Interviewer: The target is a DUF306 domain-containing protein from a Poribacteria bacterium: MVHGRAIGRRARIALMRIALAAAIAGCAGSSSTEDPSGVLDPGDDPVDIAPQTLEGGAWTLISYVHEGEDDDVPDFMQITARFEADEGQVGVGSLSGSAGCNQYGGPYVAEDGAIAFDHLAWTEMACAPEIMAHEMAFLGVMSSVTRYTTTATRLMLTDDTGEESATFRR

The starting design is a 63-residue minibinder: NDYADRFIDQIEDFLEQYADYFQVYDEDDGYRYRAYMPNYREFFPGYPSDDGYIYIRVTKPKQ

Predicted structure:
Amino acid sequence: MVHGRAIGRRARIALMRIALAAAIAGCAGSSSTEDPSGVLDPGDDPVDIAPQTLEGGAWTLISYVHEGEDDDVPDFMQITARFEADEGQVGVGSLSGSAGCNQYGGPYVAEDGAIAFDHLAWTEMACAPEIMAHEMAFLGVMSSVTRYTTTATRLMLTDDTGEESATFRR
Amino acid sequence: NDYADRFIDQIEDFLEQYADYFQVYDEDDGYRYRAYMPNYREFFPGYPSDDGYIYIRVTKPKQ
């Protein structure tokens, strides 16, 4: 049975294009492994003290912990997150990225190490079972996230206890 | 907060603008949208649809 609103025409200015369209645009160009400065960076050492902002360039997932399982993202997959603040807002905006198979996104609110994703949305296409398993685990972690920390090159997202976590590089 | 509450409206406004029609399924842990969108390749170029339908999952807030 169909539950929901009747089909209707509403306002034509919709921010939904930003969330889902950004996920699509990100997929088309987001998998660049070449950073003009980063790929030739001979020292990923701790002397990098550049501002550690959540927003800006895309983050690439390297590992996660979900339901007690600590997994590395396989080299053949790219799972990403990009945060874009709304104009005129501080710490409020849109998350988008690839979850491996599907694009995903949703609003975020972040302040002082706390972050919330009240909704996450993704398209539901099917890929190979190993890809789907990583995707669903990743989206499960993201759905539980309440905390974040950043350095210039790392982002860590966790739930309140740290038992669910996702670690990204940039 | 107000931005999270508007997200569902934004998804439905997008589908109202670009899909011929859509249906919403209210499930225990989220919503699922089934949308007939024959021009879906303009928005989801990698999505495999041979009948023009796309599917979108949306989580509910944890509280």
């Amino acid at each position: 049975m169909v539950h929901g609103r009747a089909i209707g025409r509403r306002a034509r200015i919709a921010l939904m294009r930003i969330a889902l369209a950004a996920a699509i645009a990100g997929c088309a160009g987001s998998s660049s492994t070449e950073d003009p400065s980063g790929v030739l960076d001979p020292g990923d050492d701790p002397v990098d003290i550049a501002p550690q902002t959540l927003e800006g360039g895309a983050w690439t997932l390297i590992s996660y912990v979900h339901e007690g399982e600590d997994d590395d993202v396989p080299d053949f997959m790219q799972i990403t997150a990009r945060f874009e603040a709304d104009e005129g807002q501080v710490g409020v905006g849109s998350l988008s990225g690839s979850a491996g198979c599907n694009q995903y996104g949703g609003p975020y609110v972040a302040e002082d190490g706390a972050i919330a994703f009240d909704h996450l949305a993704w398209t539901e296409m099917a890929c190979a079972p190993e890809i789907m398993a990583h995707e669903m685990a990743f989206l499960g972690v993201m759905s539980s996230v309440t905390r974040y920390t950043t350095t210039a090159t790392r982002l860590m997202l966790t739930d309140d206890t740290g038992e669910e976590s996702a670690t990204f590089r940039r | 907060n107000d931005y999270a509450d508007r997200f569902i409206d934004q998804i439905e406004d997008f589908l109202e603008q670009y899909a011929d029609y859509f249906q919403v399924y209210d499930e225990d842990d989220g919503y699922r949208y089934r949308a007939y969108m024959p021009n879906y390749r303009e928005f989801f170029p990698g999505y495999p649809s041979d009948d023009g339908y796309i599917y979108i999952r949306v989580t509910k807030p944890k509280q």

Where do they meet?

Designer: The binder's third strand pairs with the target's Leu120 to Glu124, while its first helix and a loop cover nearby residues, including target Met16, Leu20 and His119. These structures are computed, and so are the binding outcomes; nothing is measured. Each variant is compared with the reference, the best design so far.

Interviewer: What happens with Y3W+A4N+K62Y? In these binder loops, Tyr3 touches target Val92, Ala4 meets target Asp118 and His119, and Lys62 rests against target Ser143.

Designer: It is a predicted loss. Trp3 and Asn4 only graze the target, Tyr62 finds no steady partner, and the backbone hydrogen bond from position 4 to target His119 disappears. The bulkier residues may fit these edges poorly.

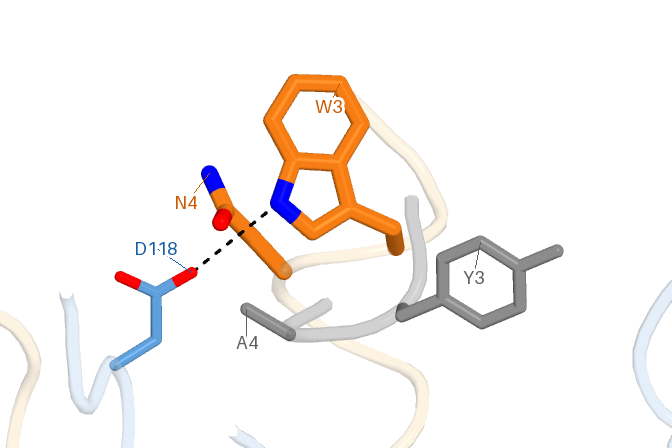
Y3W and A4N near target Asp118, with the old binder overlaid on the new pose; old side chains are gray, new ones orange and target residues blue. These views use one predicted model apiece and draw its polar contacts as dashes; the text counts only contacts that most of the models share.

Interviewer: And Y3L+A4S+Q17Y? Binder Gln17, in the helix, has no steady target contact.

Designer: The prediction is essentially unchanged. Leu3 meets target Pro107, Tyr17 reaches target Ile13, and Ser4 keeps the backbone bond to target His119 while adding another hydrogen bond. The pose shifts, and the new contacts apparently just offset what is given up. The start remains the reference.

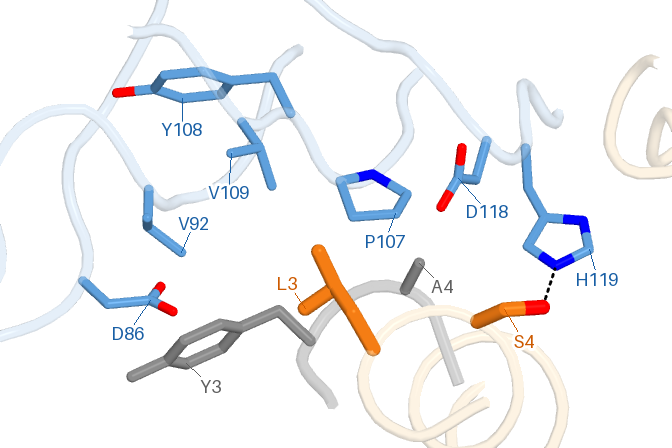
Y3L and A4S with target Val92, Pro107, Asp118 and His119.

Interviewer: F44P+P48A+P61A alters loop residues. Phe44 covers target Leu20, Ile24 and Thr123, Pro48 touches target Met125, and Pro61 touches target His119.

Designer: That brings a predicted loss. Pro44 retains only Ile24, and Ala48 loses its contact. Ala61 gains a backbone bond to target Asp118, but binder Ala4 loses its own to His119. Reduced hydrophobic coverage is a plausible cause.

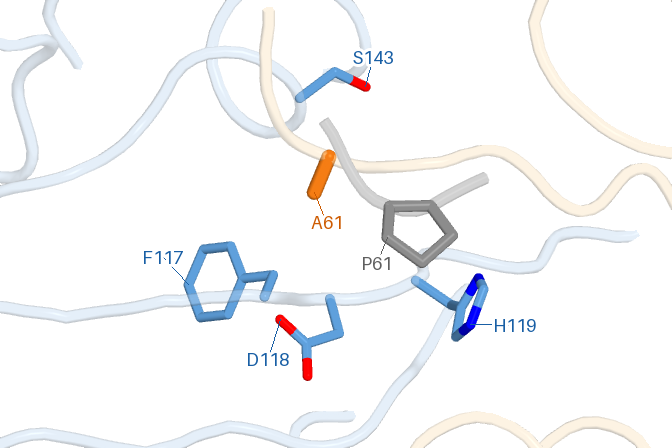
P61A near target Asp118, His119 and Ser143, with the old binder overlaid.

Interviewer: What about I11V+E12Y+Q23E? In the binder's helix, Ile11 brushes target Ala121; neither Glu12 nor Gln23, on the first strand, has a steady partner.

Designer: This gives a predicted gain and becomes the reference. The pose shifts, Val11 settles against target Met16, and binder Tyr3 leaves target Val92. Tyr12 and Glu23 make no steady contacts here. The smaller valine may seat the helix better, but no change is isolated.

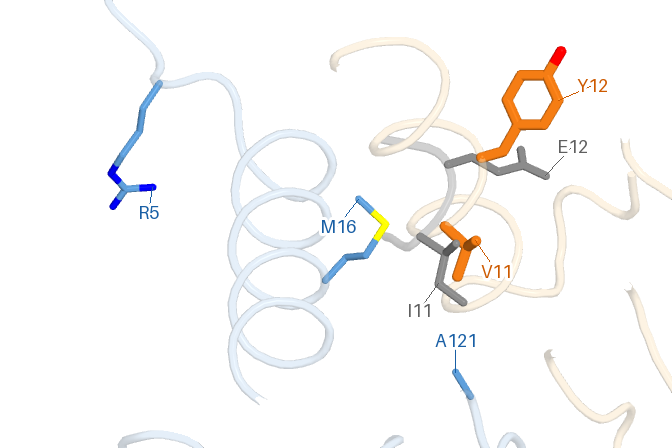
I11V and E12Y with target Arg5, Met16 and Ala121.

Interviewer: How does F14Y+P45I+Y55Q fare? Helical Phe14 touches target Leu20, loop residue Pro45 touches target Ile24, and Tyr55 pairs its backbone with target Glu124.

Designer: The predicted loss is large, with no reliable placement of the binder. A hydroxyl may be unwelcome beside leucine, and losing the proline or the strand's aromatic ring could unsettle the fold. Those explanations remain guesses.

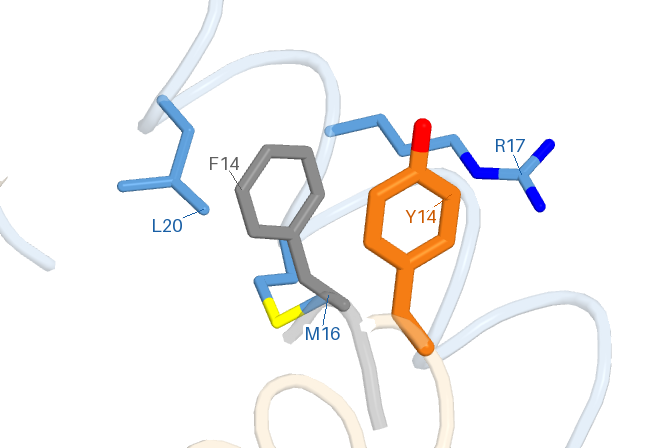
F14Y overlaid on the reference pose, near target Met16, Arg17 and Leu20.

Interviewer: N1M+F22I+D26E changes the binder's first residue and two in its first strand. None has a steady target contact.

Designer: A large predicted loss follows. The replacements make no steady contacts either, though binder Val58 loses target His119. The contacts explain little; perhaps Phe22 supports the binder's fold.

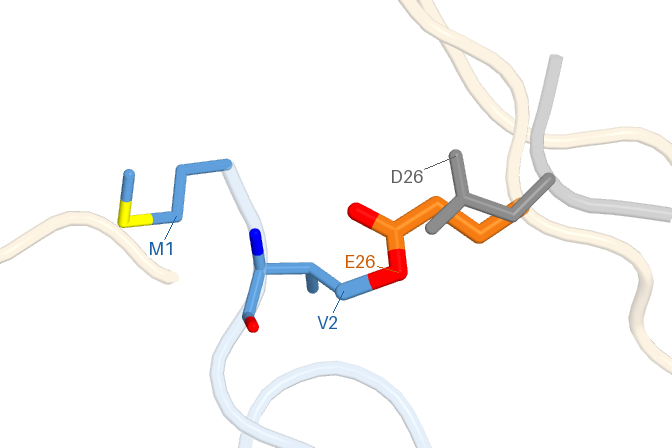
D26E near target Met1 and Val2.

Interviewer: Take F14L+F43W+F44L. Phe14 sits against target Leu20, Phe43 grazes target Ile24, and Phe44 covers Ile24 and target Thr123.

Designer: The result is a predicted loss. Leu14 moves to target Ala19 and Ala23, Trp43 takes up target Met16 and Leu20, and Leu44 keeps only Thr123. Binder Lys62 gains a hydrogen bond to target Ser143's backbone. All the replacements are hydrophobic, so shape probably matters as well as greasiness.

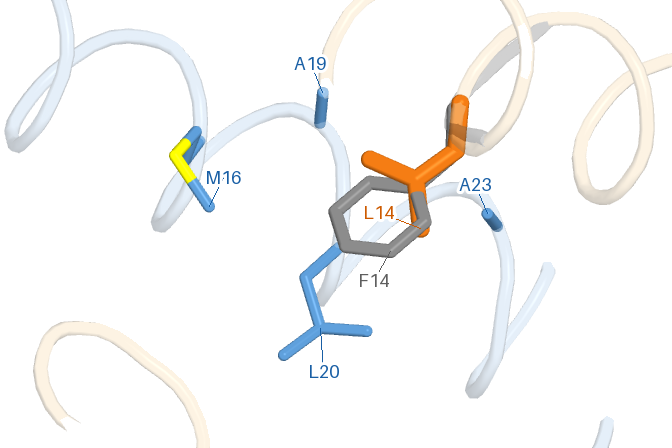
F14L among target Met16, Ala19, Leu20 and Ala23, with the old binder overlaid.

Interviewer: And E42I+Y55D+I56F? Loop residue Glu42 has no steady partner. In the pairing strand, Tyr55 bonds to target Glu124, and Ile56 lightly touches target Trp122 through Glu124.

Designer: That produces a large predicted loss, and the binder's position becomes uncertain. Aspartate suits strands poorly and could repel Glu124, while Phe56 may crowd its neighbours. Both replacements of Tyr55 accompany large losses, hinting that its side chain matters even though its hydrogen bonding uses the backbone.

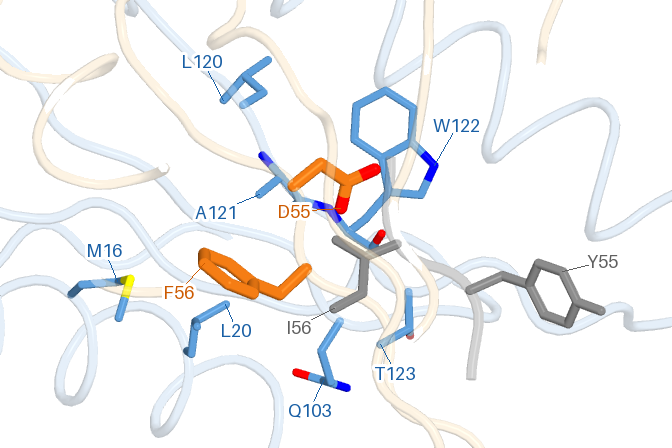
I56F and Y55D overlaid on the reference pose, beside target Leu120 through Thr123.

Interviewer: What comes of D5S+I8L+E27D? Asp5 skims target His119, helical Ile8 rests against it, and Glu27 has no steady contact.

Designer: The predicted outcome is level, so the reference stays. Leu8 keeps the His119 contact, Ser5 and Asp27 have no steady partners, and binder Arg57 gains a salt bridge to target Glu124. Either branched hydrophobic residue seems adequate at position 8.

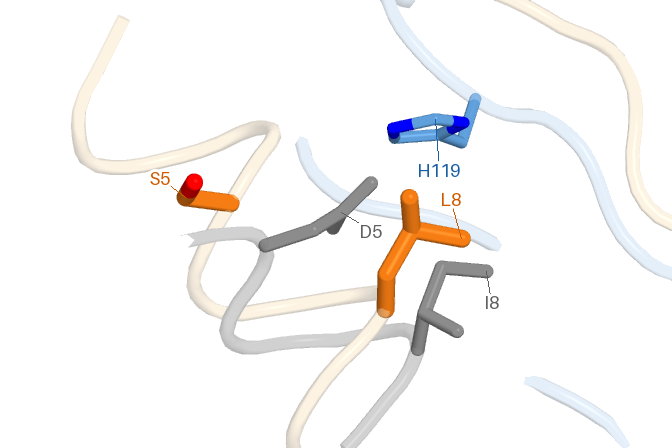
I8L and D5S beside target His119.

Interviewer: Consider V11M+Y18L+K62R. Val11 touches target Met16, Tyr18 hydrogen-bonds to target Arg17, and Lys62 lies against target Ser144.

Designer: Here there is a predicted loss. Met11 and Leu18 only graze those partners, although Arg62 keeps Ser144 and bonds to target Ser143's backbone. Leucine cannot replace tyrosine's hydrogen bond, and flexible methionine may sit less snugly than valine.

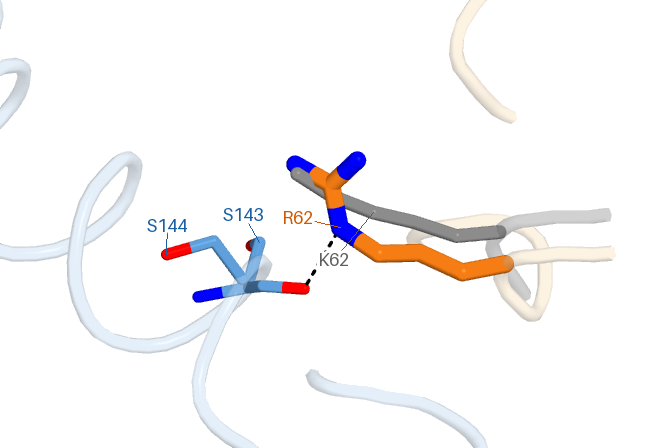
K62R with target Ser143 and Ser144.

Interviewer: What about F7R+F43S+P48F? Helical Phe7 spans target Gly106, Pro107, His119 and Ala121. Phe43 brushes target Ile24, and Pro48 touches target Met125.

Designer: They amount to a large predicted loss. Arg7 keeps only His119, while Ser43 and Phe48 have no steady contacts. Binder Ile8 loses His119, and binder Phe44 and Tyr47 lose target Thr123. A charged, flexible chain probably cannot replace a flat ring on that largely nonpolar patch.

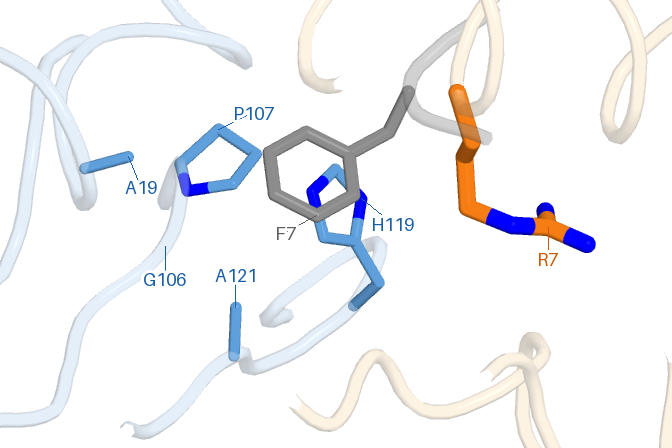
F7R with target Gly106, Pro107, His119 and Ala121.

Interviewer: And D5I+Q10G+F43W? Asp5 and Phe43 lightly touch target His119 and Ile24, respectively, and helical Gln10 meets target Arg12.

Designer: The predicted loss is large. None of the new residues holds a steady contact, and in the shifted pose binder Phe7 and Ile8 both leave His119. Glycine may loosen the helix carrying them. Trp43 reaches the target in the earlier variant but not here, so its placement seems to depend on the other changes.

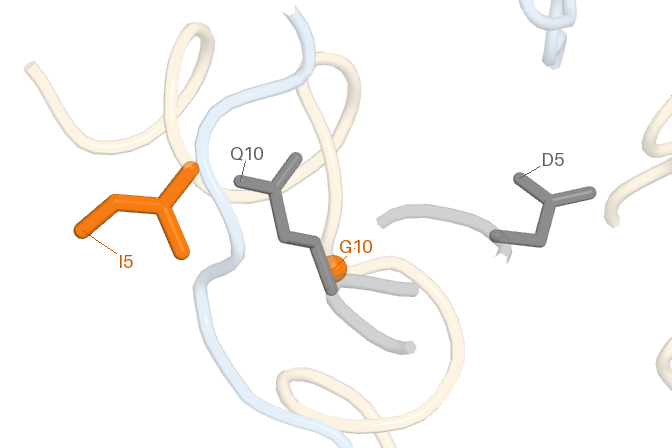
Q10G and D5I with the old binder overlaid, and no target residue close enough to be drawn.

Interviewer: F43D+F44Y+G46A falls within one binder loop. Phe43 grazes target Ile24, Phe44 covers it and target Thr123, and Gly46 skims target Met125.

Designer: This comes out as a predicted loss. Tyr44 merely brushes target Ala21, and Asp43 and Ala46 have no steady partners. Binder Tyr47 and Pro48 also lose Met125. Added polarity, or the loss of glycine's backbone freedom, may displace the loop.

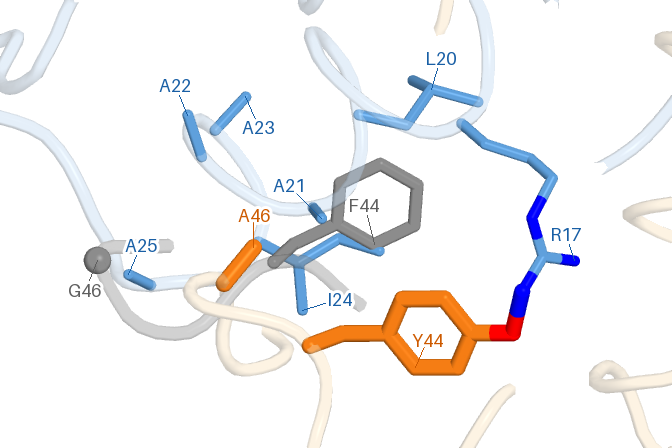
F44Y and G46A near target Leu20, Ala21 and Ile24, with the old binder overlaid.

Interviewer: How about V11Y+F14A+P61L? These binder residues touch target Met16, Leu20 and His119, respectively.

Designer: A large predicted loss results, without a dependable bound arrangement. Tyrosine may be too big at position 11, alanine removes most of the hydrophobic surface at 14, and leucine gives up proline's rigidity. Their effects cannot be separated.

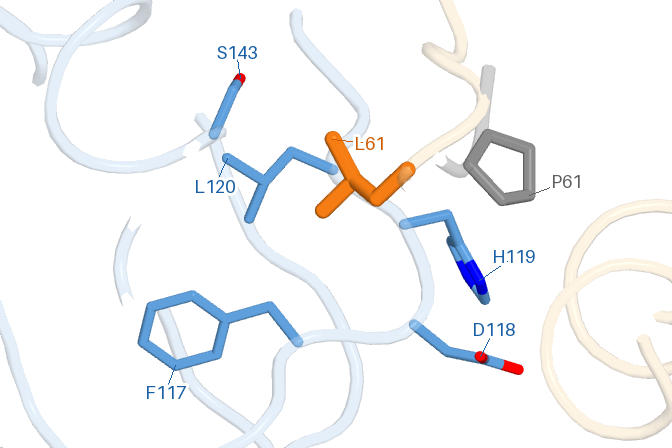
P61L with target Asp118, His119, Leu120 and Ser143.

Interviewer: What does A19S+G30S+P48Q do? Ala19, in a loop, and Gly30, in the second strand, lack steady contacts; Pro48 touches target Met125.

Designer: It earns a predicted gain and becomes the reference. The serines have no steady partners, and Gln48 only grazes Met125. However, binder Tyr47 now bonds to target Glu124's backbone, and both it and binder Tyr55 lie against Glu124, while binder Arg32 loses its close packing there. Removing the proline may let the loop settle, though Ala48 and Phe48 appear in losing variants and the serines could contribute.

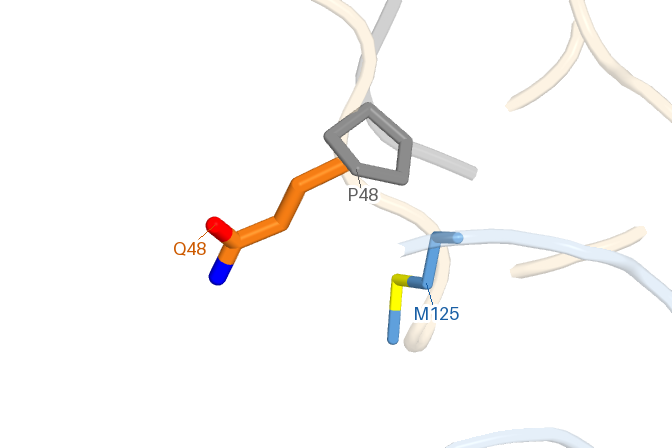
P48Q beside target Met125.

Interviewer: And D9E+R32P+V58L? Helical Asp9 brushes target Arg10, Arg32 forms a salt bridge with target Glu124, and Val58 touches target His119 and Ala121.

Designer: The prediction is a large loss, with no trustworthy placement. Proline removes the charge needed for that bridge and probably disrupts the binder's second strand. Leucine may also suit the pairing strand less well than valine.

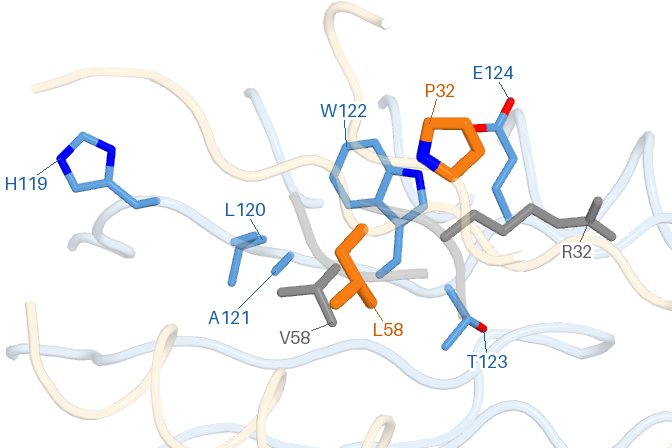
V58L and R32P overlaid on the reference pose, along target His119 through Glu124.

Interviewer: Which design comes out best?

Designer: The one carrying I11V+E12Y+Q23E and A19S+G30S+P48Q, a large predicted gain over the start, with a confidently modelled interface. In it, binder Tyr12 also bonds to target Gly8's backbone. Its sequence is: NDYADRFIDQVYDFLEQYSDYFEVYDEDDSYRYRAYMPNYREFFPGYQSDDGYIYIRVTKPKQ

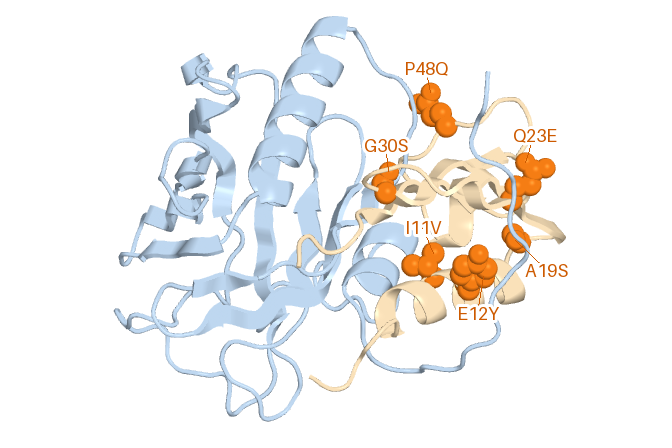
The final complex, target pale blue and binder pale orange, with side chains that differ from the start as orange spheres.

Interviewer: So what does this target want from a binder?

Designer: The predictions favor a strand whose positions 55, 57 and 59 pair with target Glu124, Trp122 and Leu120, with compact Val58 against target His119 and Ala121. They favor an aromatic ring at binder position 7, a branched hydrophobic residue at 8, and Phe44 over target Ile24 and Thr123. Around target Glu124, binder Arg32 and Arg57 supply positive charge, while Tyr47 and Tyr55 supply packing.

Because the changes come in groups, the cautions are inferences. The predictions favor keeping Phe14, Phe43 and Pro61, and avoiding bulk at position 11, charge at 7 or 55, glycine in the helix and proline in a strand. Positions without target contacts deserve care too, since changing them alone can bring a large predicted loss.